# Nanobody substitutions against a heavy-metal-associated domain

The target is a heavy-metal-associated domain-containing protein from Alkalihalobacillus.

Target sequence: MGILIERMCGVEERCEMVEETTIAIKGMTSYQCHSTIRSALLDLAGVFAVEIYLDEEKGVITYDENKVSINELTSLIQRKGYDVE

Starting nanobody, numbered sequentially along the chain: QVQLVESGGGLVQAGGSLRLSCAASGRTFSILYAGWFRQAPGKEREFVAVVSFRYGSTDYAHSVKGRFTISRDNAKNTVYLQMNSLKPEDTAVYYCAVIPSSSSRRRLLYWGQGTQVTVSS

A model of the two together, with the target as the first chain:
Amino acid sequence: MGILIERMCGVEERCEMVEETTIAIKGMTSYQCHSTIRSALLDLAGVFAVEIYLDEEKGVITYDENKVSINELTSLIQRKGYDVE
Amino acid sequence: QVQLVESGGGLVQAGGSLRLSCAASGRTFSILYAGWFRQAPGKEREFVAVVSFRYGSTDYAHSVKGRFTISRDNAKNTVYLQMNSLKPEDTAVYYCAVIPSSSSRRRLLYWGQGTQVTVSS
Repeated sequence: MGILIERMCGVEERCEMVEETTIAIKGMTSYQCHSTIRSALLDLAGVFAVEIYLDEEKGVITYDENKVSINELTSLIQRKGYDVE
Repeated sequence: QVQLVESGGGLVQAGGSLRLSCAASGRTFSILYAGWFRQAPGKEREFVAVVSFRYGSTDYAHSVKGRFTISRDNAKNTVYLQMNSLKPEDTAVYYCAVIPSSSSRRRLLYWGQGTQVTVSS
């Protein structure tokens, strides 16, 4: 933790803060898994980008923490049949 | 200071095509993700398309897959949405969104002002 000051939008900027999280996802054995997880996550309000890395067993998700929580993201992945660590 | 300007919207008949453009100004940032969202009257803003500048990968909402194509021009800091086989249900204000690269997990998502697309039957 440094003395980093979190960036804020300027008066004339149309912007909002979003969060990037990396979730370990086990059990992804094919590209069908990849498409299924990505599509499900992108359908959630507040999710803006999803990158799934089969070889690294992870997903990188960019989202609005005020609209969707990490618990909701992990629960969705688990309901699709994959373990989240 | 970052500003996004959409263009290319308008009125078009069903079955027609439009190409939207989103130009980003702000010479001190690299784009990580860019995308298009839309909002019809009385509805929530919904995802349409996204492209990752890191890997070039794209994703689309189910309702537009096969009809819309997102693309980019890194040299111009511009992202495009080619919209083919337009339907009245595609009528909405279309917003571009850009997420610049950052070393922080907290990132800024920038929105454009929106451009109206109206598809008549």

All structures and binding outcomes here are computed predictions, with none measured in the laboratory.

## CDR1 and CDR3

Round 1. Which tag fits p.Tyr33His/p.Leu109Ala against the starting sequence: better, worse or tie?

Prediction: Better. In CDR1, His33 keeps tyrosine's packing against the target's Ala49 and Glu51, but hydrogen-bonds to Thr62 instead of Glu51. In CDR3, Ala109 gives up side-chain contact with the target's Glu16 while retaining the backbone hydrogen bond to it and the packing against Val18 and Phe48.

The binder's Arg54 also gains a salt bridge to target Glu20, and its Ala97 reaches target Phe48. Smaller side chains may let the surfaces settle together, though neither substitution can be credited alone. Both enter the parent sequence, the best design so far and the basis for each comparison.

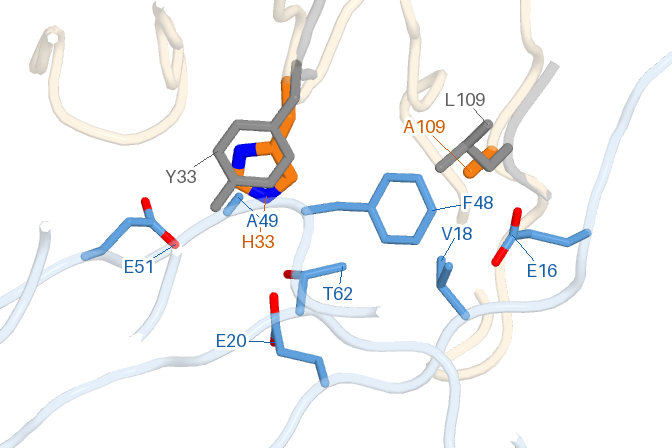
The p.Tyr33His/p.Leu109Ala sites near target Glu16, Val18, Phe48, Glu51 and Thr62, with old side chains gray, new ones orange and target residues blue. Here and below, any dashes link polar atoms that lie close in one sampled model; the text goes by what most predictions agree on, which may be fewer bonds.

Round 2. Is p.Tyr110Lys favourable or unfavourable for binding?

Prediction: Strongly unfavourable. Tyr110, at the end of CDR3, rests against the target's Glu13 and Cys15. Lysine forms a salt bridge with Glu13 but loses that packing. An exposed charge pair competes with water, and here it seems a poor trade for a broad ring, so tyrosine stays.

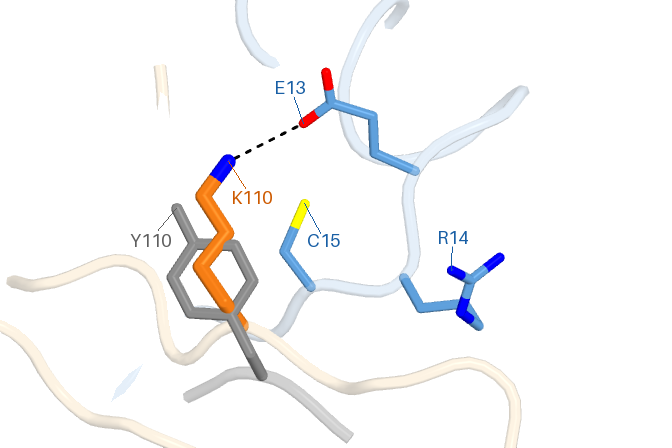
The p.Tyr110Lys substitution beside target Glu13, Arg14 and Cys15.

Round 3. Does p.Ile99Pro make binding stronger or weaker?

Prediction: Much weaker. Ile99, early in CDR3, nestles against the target's hydrophobic Val18 and Phe48. With proline, no reliable bound arrangement emerges, so there are no new contacts to inspect. Proline may both remove useful packing and constrain the loop's backbone. The parent sequence keeps isoleucine.

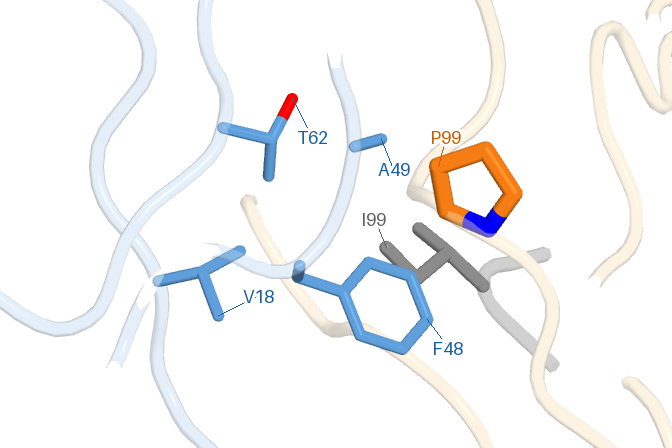
The p.Ile99Pro substitution with target Val18, Phe48, Ala49 and Thr62.

Round 4. Could you say whether p.Leu108Ile is a favourable change for binding?

Prediction: Neutral. Leu108 in CDR3 touches the target's Cys9 and Met17, and isoleucine adds Met8 and Cys15. These side chains match in size and are similarly hydrophobic, which may matter more than how many neighbours they reach. Leucine is retained.

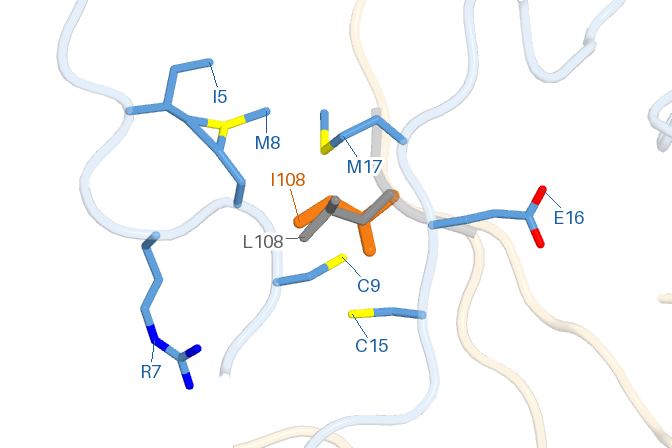
The p.Leu108Ile substitution among target Met8, Cys9, Cys15 and Met17.

## The target's helix and acidic strand

Round 5. Is p.Asp59Tyr/p.Tyr110Lys better than the parent sequence, worse, or a tie?

Prediction: Worse. Asp59 in CDR2 forms a salt bridge with Arg38 on the target's helix; tyrosine instead lies against Arg38 and Leu42. Lys110 abandons the old ring's packing and hydrogen-bonds to the backbone of target Met8, while the binder's Gln1 and Val2 lose hold of target Glu13.

The drop is smaller than with Lys110 alone, so Tyr59 may compensate somewhat, although it is not tested by itself. Neither substitution is kept.

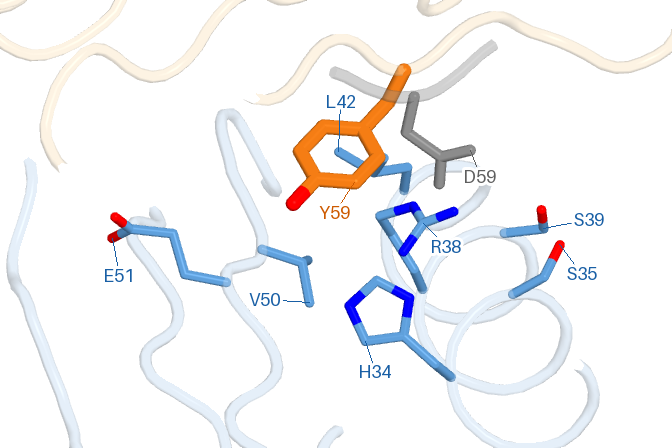
The p.Asp59Tyr substitution facing target Ser35, Arg38 and Leu42.

Round 6. Would p.Tyr110Leu be favourable or unfavourable?

Prediction: Unfavourable. Where tyrosine leans on the target's Glu13 and Cys15, leucine only grazes Arg14 and Cys15. The binder's Gln1 also slips off target Glu13. Hydrophobic character alone appears insufficient, perhaps because this spot needs the reach and flat face of the ring. Tyrosine remains.

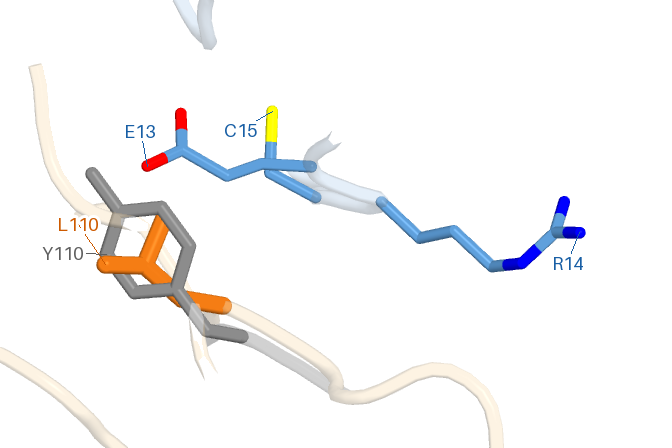
The p.Tyr110Leu substitution next to target Glu13, Arg14 and Cys15.

Round 7. Which word suits binding after p.Arg107Tyr: stronger or weaker?

Prediction: Neither; about equal. Arg107 in CDR3 hydrogen-bonds backbone to backbone with the target's Val18 and makes a salt bridge with Glu20. Tyrosine preserves the backbone bond and replaces the charge pair with packing against Val18. Meanwhile, the binder's Tyr55 picks up a hydrogen bond to target Glu20.

Backbone pairing can survive a change of side chain, which may explain the tolerance. The parent sequence is unchanged.

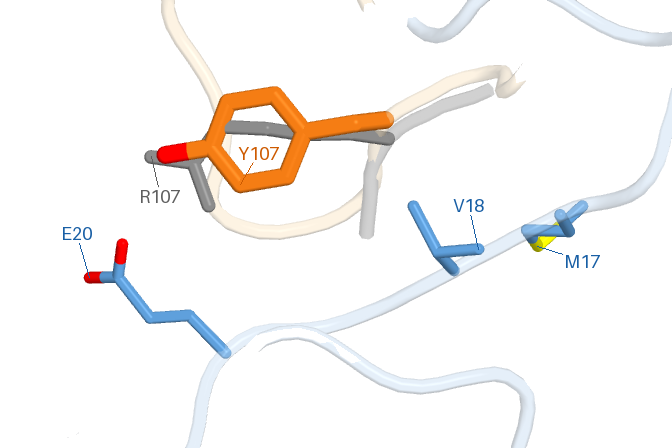
The p.Arg107Tyr substitution alongside target Met17, Val18 and Glu20.

## CDR3 around the target's Met17

Round 8. Is p.Leu108Trp a favourable change for binding the target?

Prediction: No, strongly unfavourable. Leucine fits against the target's Cys9 and Met17, whereas the tryptophan variant cannot be placed on the target with confidence. Its double ring may be too bulky for this site, though no dependable structure shows a clash. It is discarded.

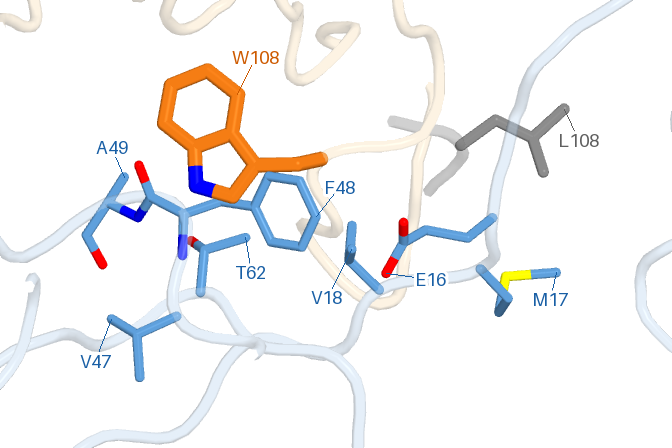
The p.Leu108Trp variant laid onto the earlier design's pose, with target Glu16, Met17, Val18 and Phe48.

Round 9. How would you tag p.Leu108Phe: better, worse or tie?

Prediction: Far worse. Again, a trustworthy complex is lacking once leucine's contact with target Cys9 and Met17 is handed to a ring. Phenylalanine is thoroughly hydrophobic, so size or rigid shape is the likelier problem. Leucine stays.

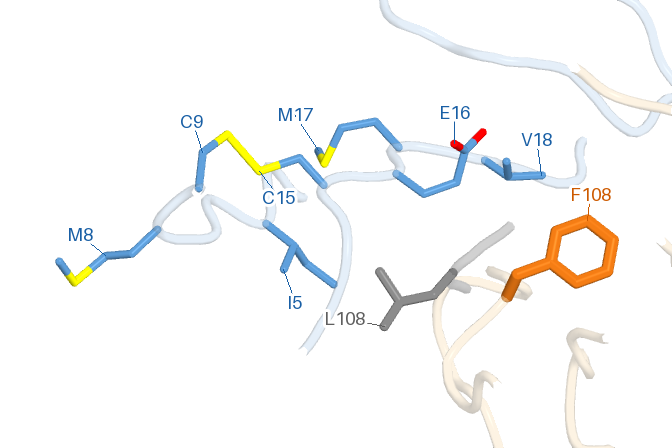
The p.Leu108Phe substitution near target Cys9, Cys15 and Met17.

Round 10. For binding, does p.Leu108Val count as favourable or unfavourable?

Prediction: Unfavourable. Valine still meets the target's Met17 and touches Cys15, but no longer reaches Cys9. Farther off, the binder's His33 separates from target Thr62. Since the similarly branched isoleucine is tolerated, valine may simply be a carbon too small. It is not adopted.

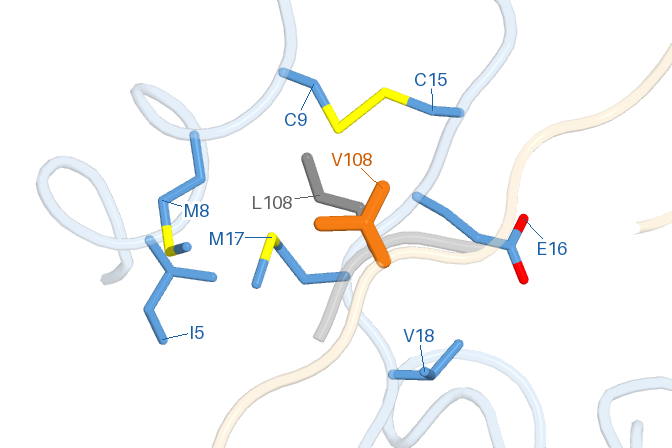
The p.Leu108Val substitution with target Cys9, Cys15 and Met17.

Round 11. Stronger or weaker: what does p.Arg106Tyr do to binding?

Prediction: Much weaker. Arg106 in CDR3 lies along the target's Met17 and Glu19 and forms salt bridges with Glu19 and Glu65. Tyrosine packs against Met8 and Met17 but offers those acids no countercharge. In contrast to position 107, the positive charge seems important here, and arginine is kept.

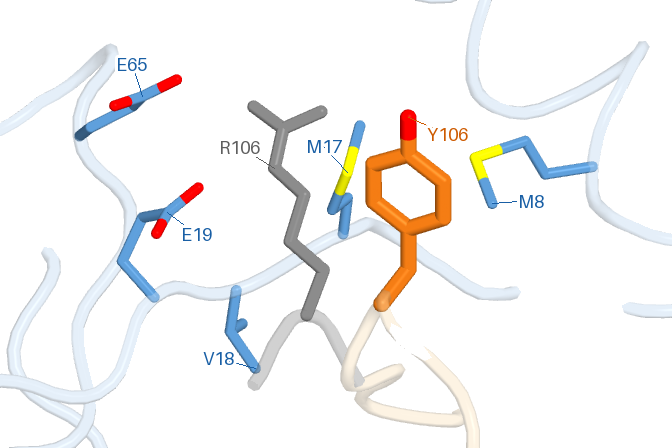
The p.Arg106Tyr substitution among target Met8, Met17, Glu19 and Glu65.

Round 12. Would you call p.Leu108His a favourable change?

Prediction: No, unfavourable. Histidine keeps leucine's contacts with target Cys9 and Met17, adds Arg7 and Met8, and hydrogen-bonds to the Arg7 backbone. These additions do not explain the decline. A polar ring may suit the sulfur-rich, largely nonpolar surroundings less well than leucine, which remains in place.

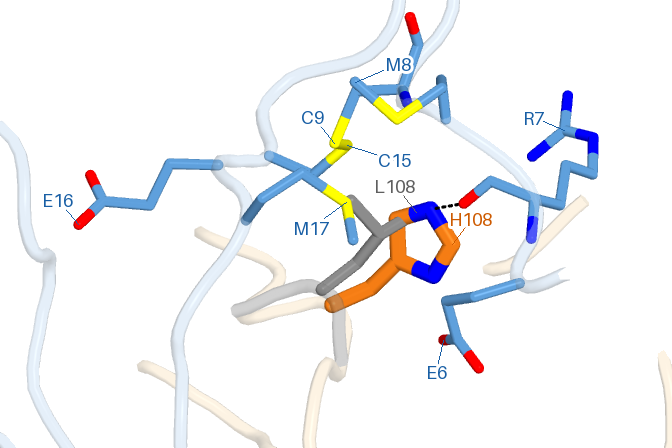
The p.Leu108His substitution beside target Arg7, Met8, Cys9 and Met17.

## CDR2 and the neighbouring CDR3 contacts

Round 13. Does p.Asp59Gly come out better, worse or tied?

Prediction: A tie. Glycine forfeits aspartate's salt bridge with the target's Arg38 and scarcely meets that residue. However, the binder's Ser57 now hydrogen-bonds to Arg38, possibly making up the difference. The salt bridge looks dispensable, but with nothing gained, the parent sequence keeps Asp59.

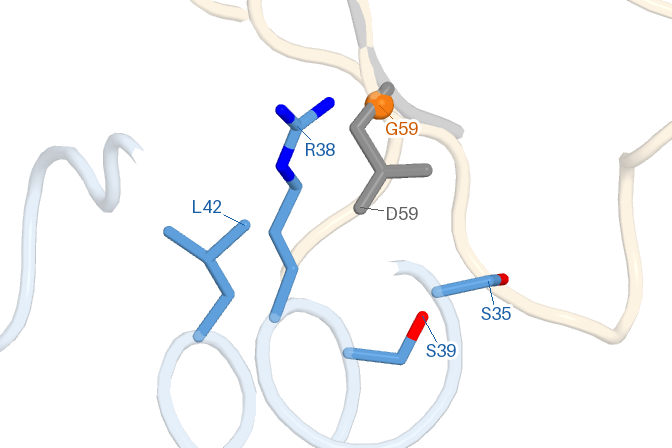
The p.Asp59Gly substitution opposite target Ser35, Arg38 and Leu42.

Round 14. Is the pair p.Ile99Gln/p.Tyr110Trp favourable or unfavourable?

Prediction: Strongly unfavourable. A polar amide replaces the isoleucine facing target Val18 and Phe48, and a larger ring replaces the tyrosine facing target Glu13 and Cys15. The resulting complex is too uncertain to interpret. Either substitution could be responsible, and both are dropped.

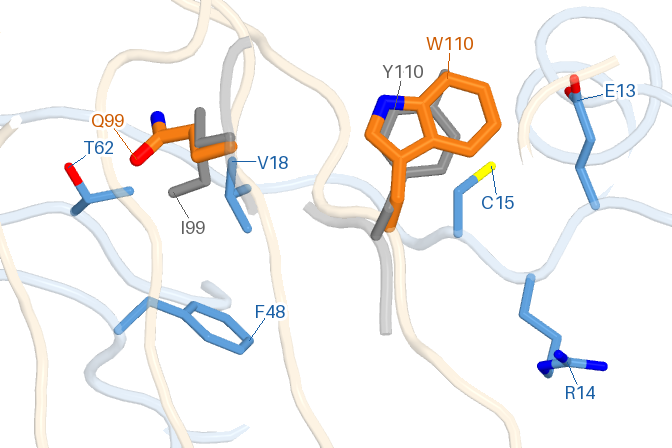
The p.Ile99Gln/p.Tyr110Trp substitutions with target Glu13, Cys15, Val18 and Phe48.

Round 15. With p.Tyr55Ser, is binding stronger or weaker?

Prediction: Stronger. Tyr55 in CDR2 touches the target's Tyr53; serine keeps that contact and also meets Glu51. A small polar residue may sit more comfortably by this acidic strand. The contacts explain the gain only partly, since the binder's Ala97 loses target Phe48 and its Tyr110 loses target Glu13. Ser55 joins the parent sequence.

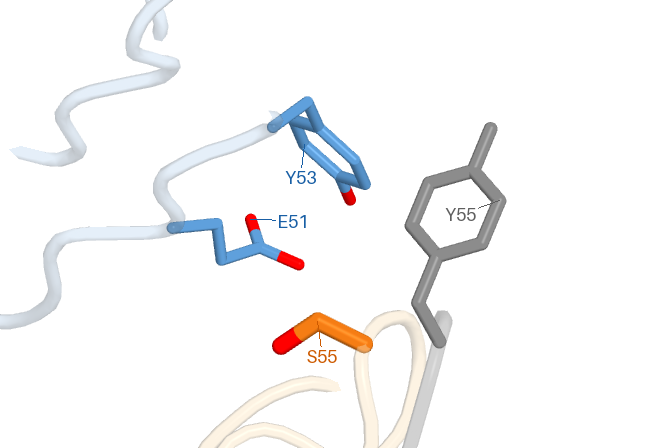
The p.Tyr55Ser substitution near target Glu51 and Tyr53.

Round 16. Could you say whether p.Ser55Gly/p.Ile99Tyr is favourable for binding?

Prediction: No, strongly unfavourable. Glycine removes the serine side chain beside target Glu51 and Tyr53, while tyrosine puts a large ring where isoleucine meets target Phe48. No convincing binding mode is found. The earlier results at position 99 cast suspicion on tyrosine, but its effect cannot be separated from glycine's. Neither is carried forward.

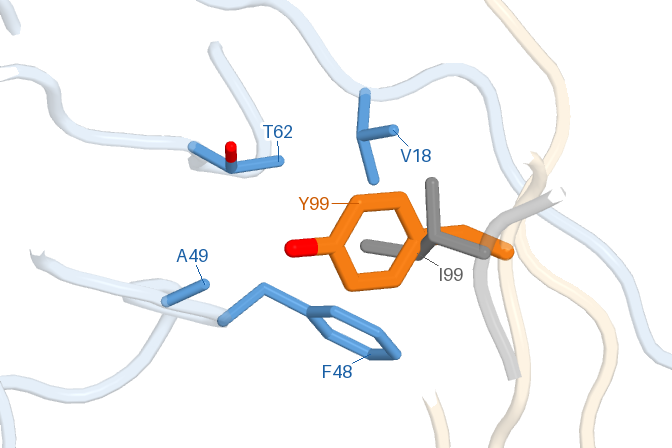
The p.Ile99Tyr substitution facing target Val18, Phe48, Ala49 and Thr62.

Round 17. What tag belongs on p.Arg54Gln: better, worse or tie?

Prediction: Worse. Arg54 in CDR2 forms salt bridges with the target's Glu20 and Glu51. Glutamine, shorter and uncharged, finds no lasting partner, and the binder's His33 and Ser55 also lose touch with target Glu51. Arginine probably steadies this region by spanning the acids, and it stays.

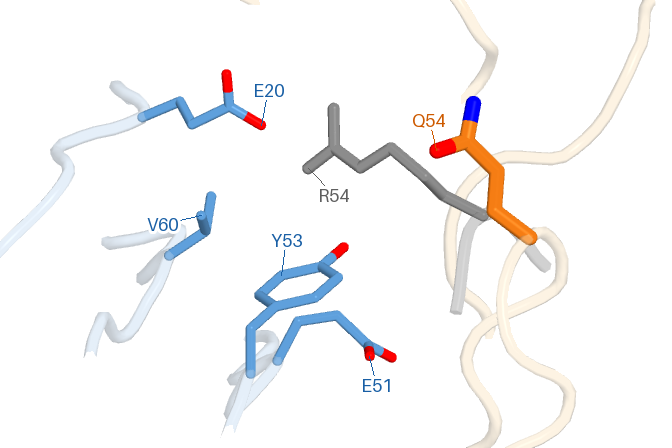
The p.Arg54Gln substitution with target Glu20, Glu51 and Tyr53.

Round 18. Should p.Ser52Lys be judged favourable or unfavourable?

Prediction: Favourable. Ser52 in CDR2 rests against the target's Glu51, whereas lysine reaches the backbone of Val50 and donates a hydrogen bond. This brings it near the target's like-charged Arg38, and the binder's Ser55 leaves target Glu51 and Tyr53. The new bond, perhaps helped by the target's overall negative charge, appears to outweigh those costs. Lys52 enters the parent sequence.

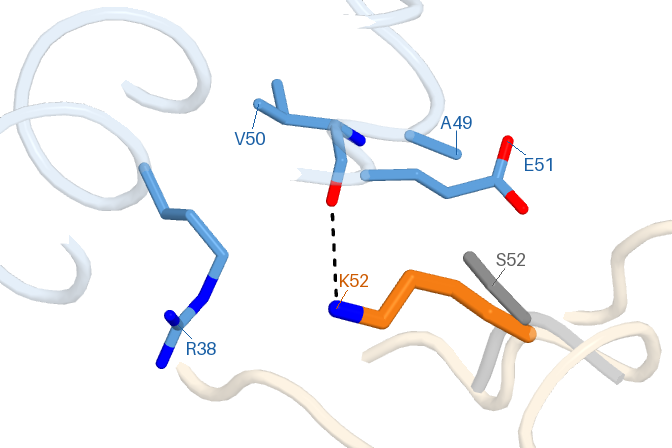
The p.Ser52Lys substitution beside target Arg38, Val50 and Glu51.

Round 19. In this parent sequence, does p.Leu108Ile give stronger or weaker binding?

Prediction: Neither; about equal. Leucine now touches only the target's Met17, and isoleucine adds Cys15. As in round 4, wider contact brings no clear benefit, suggesting that the two fill this site similarly well. Leucine is retained.

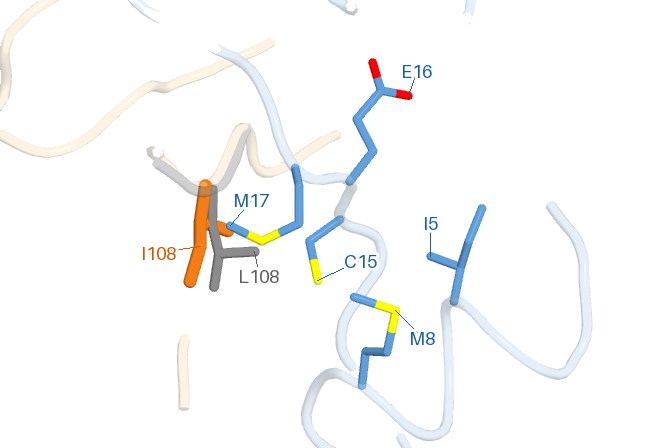
The p.Leu108Ile substitution near target Met8, Cys15 and Met17.

## The whole interface

The best design carries p.Tyr33His/p.Ser52Lys/p.Tyr55Ser/p.Leu109Ala. It is predicted to bind far better than the starting nanobody, and its interface is modelled with confidence.

Final sequence: QVQLVESGGGLVQAGGSLRLSCAASGRTFSILHAGWFRQAPGKEREFVAVVKFRSGSTDYAHSVKGRFTISRDNAKNTVYLQMNSLKPEDTAVYYCAVIPSSSSRRRLAYWGQGTQVTVSS

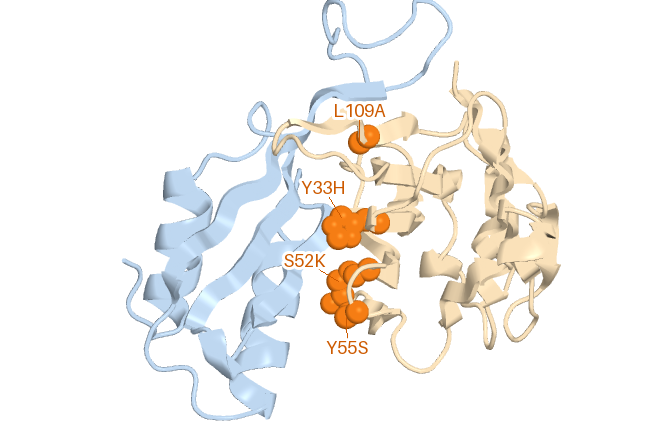
The whole final complex, with the target pale blue, the binder pale orange and side chains that differ from the start as orange spheres.

The predictions favour a binder whose CDR3 runs along the target's strand edge, with positions 105, 107, 109 and 111 making backbone hydrogen bonds to target Glu20, Val18, Glu16 and Arg14, respectively. Beside this seam, the binder's Phe37, Ala97, Ile99, Ala109 and Trp111 gather around target Phe48. Isoleucine is preferred at 99, as every variant replacing it fares much worse, although only proline is tested alone. Position 108 favours leucine or isoleucine against target Met17, and position 110 favours tyrosine against target Glu13 and Cys15.

Positive charge is favoured where it spans target acids: binder Arg54 at Glu20 and Glu51, and binder Arg106 at Glu19 and Glu65. The salt bridges from binder positions 59 and 107 appear replaceable. The predictions also favour a long hydrogen-bond donor, lysine, at 52, a small serine at 55, and His33 together with Ala109.

The computed results argue against rings or the shorter valine at 108, proline at 99, lysine or leucine at 110, and loss of the arginine at 54 or 106. An added contact is not enough by itself: the side chain's size, shape and charge must suit the part of the target it faces.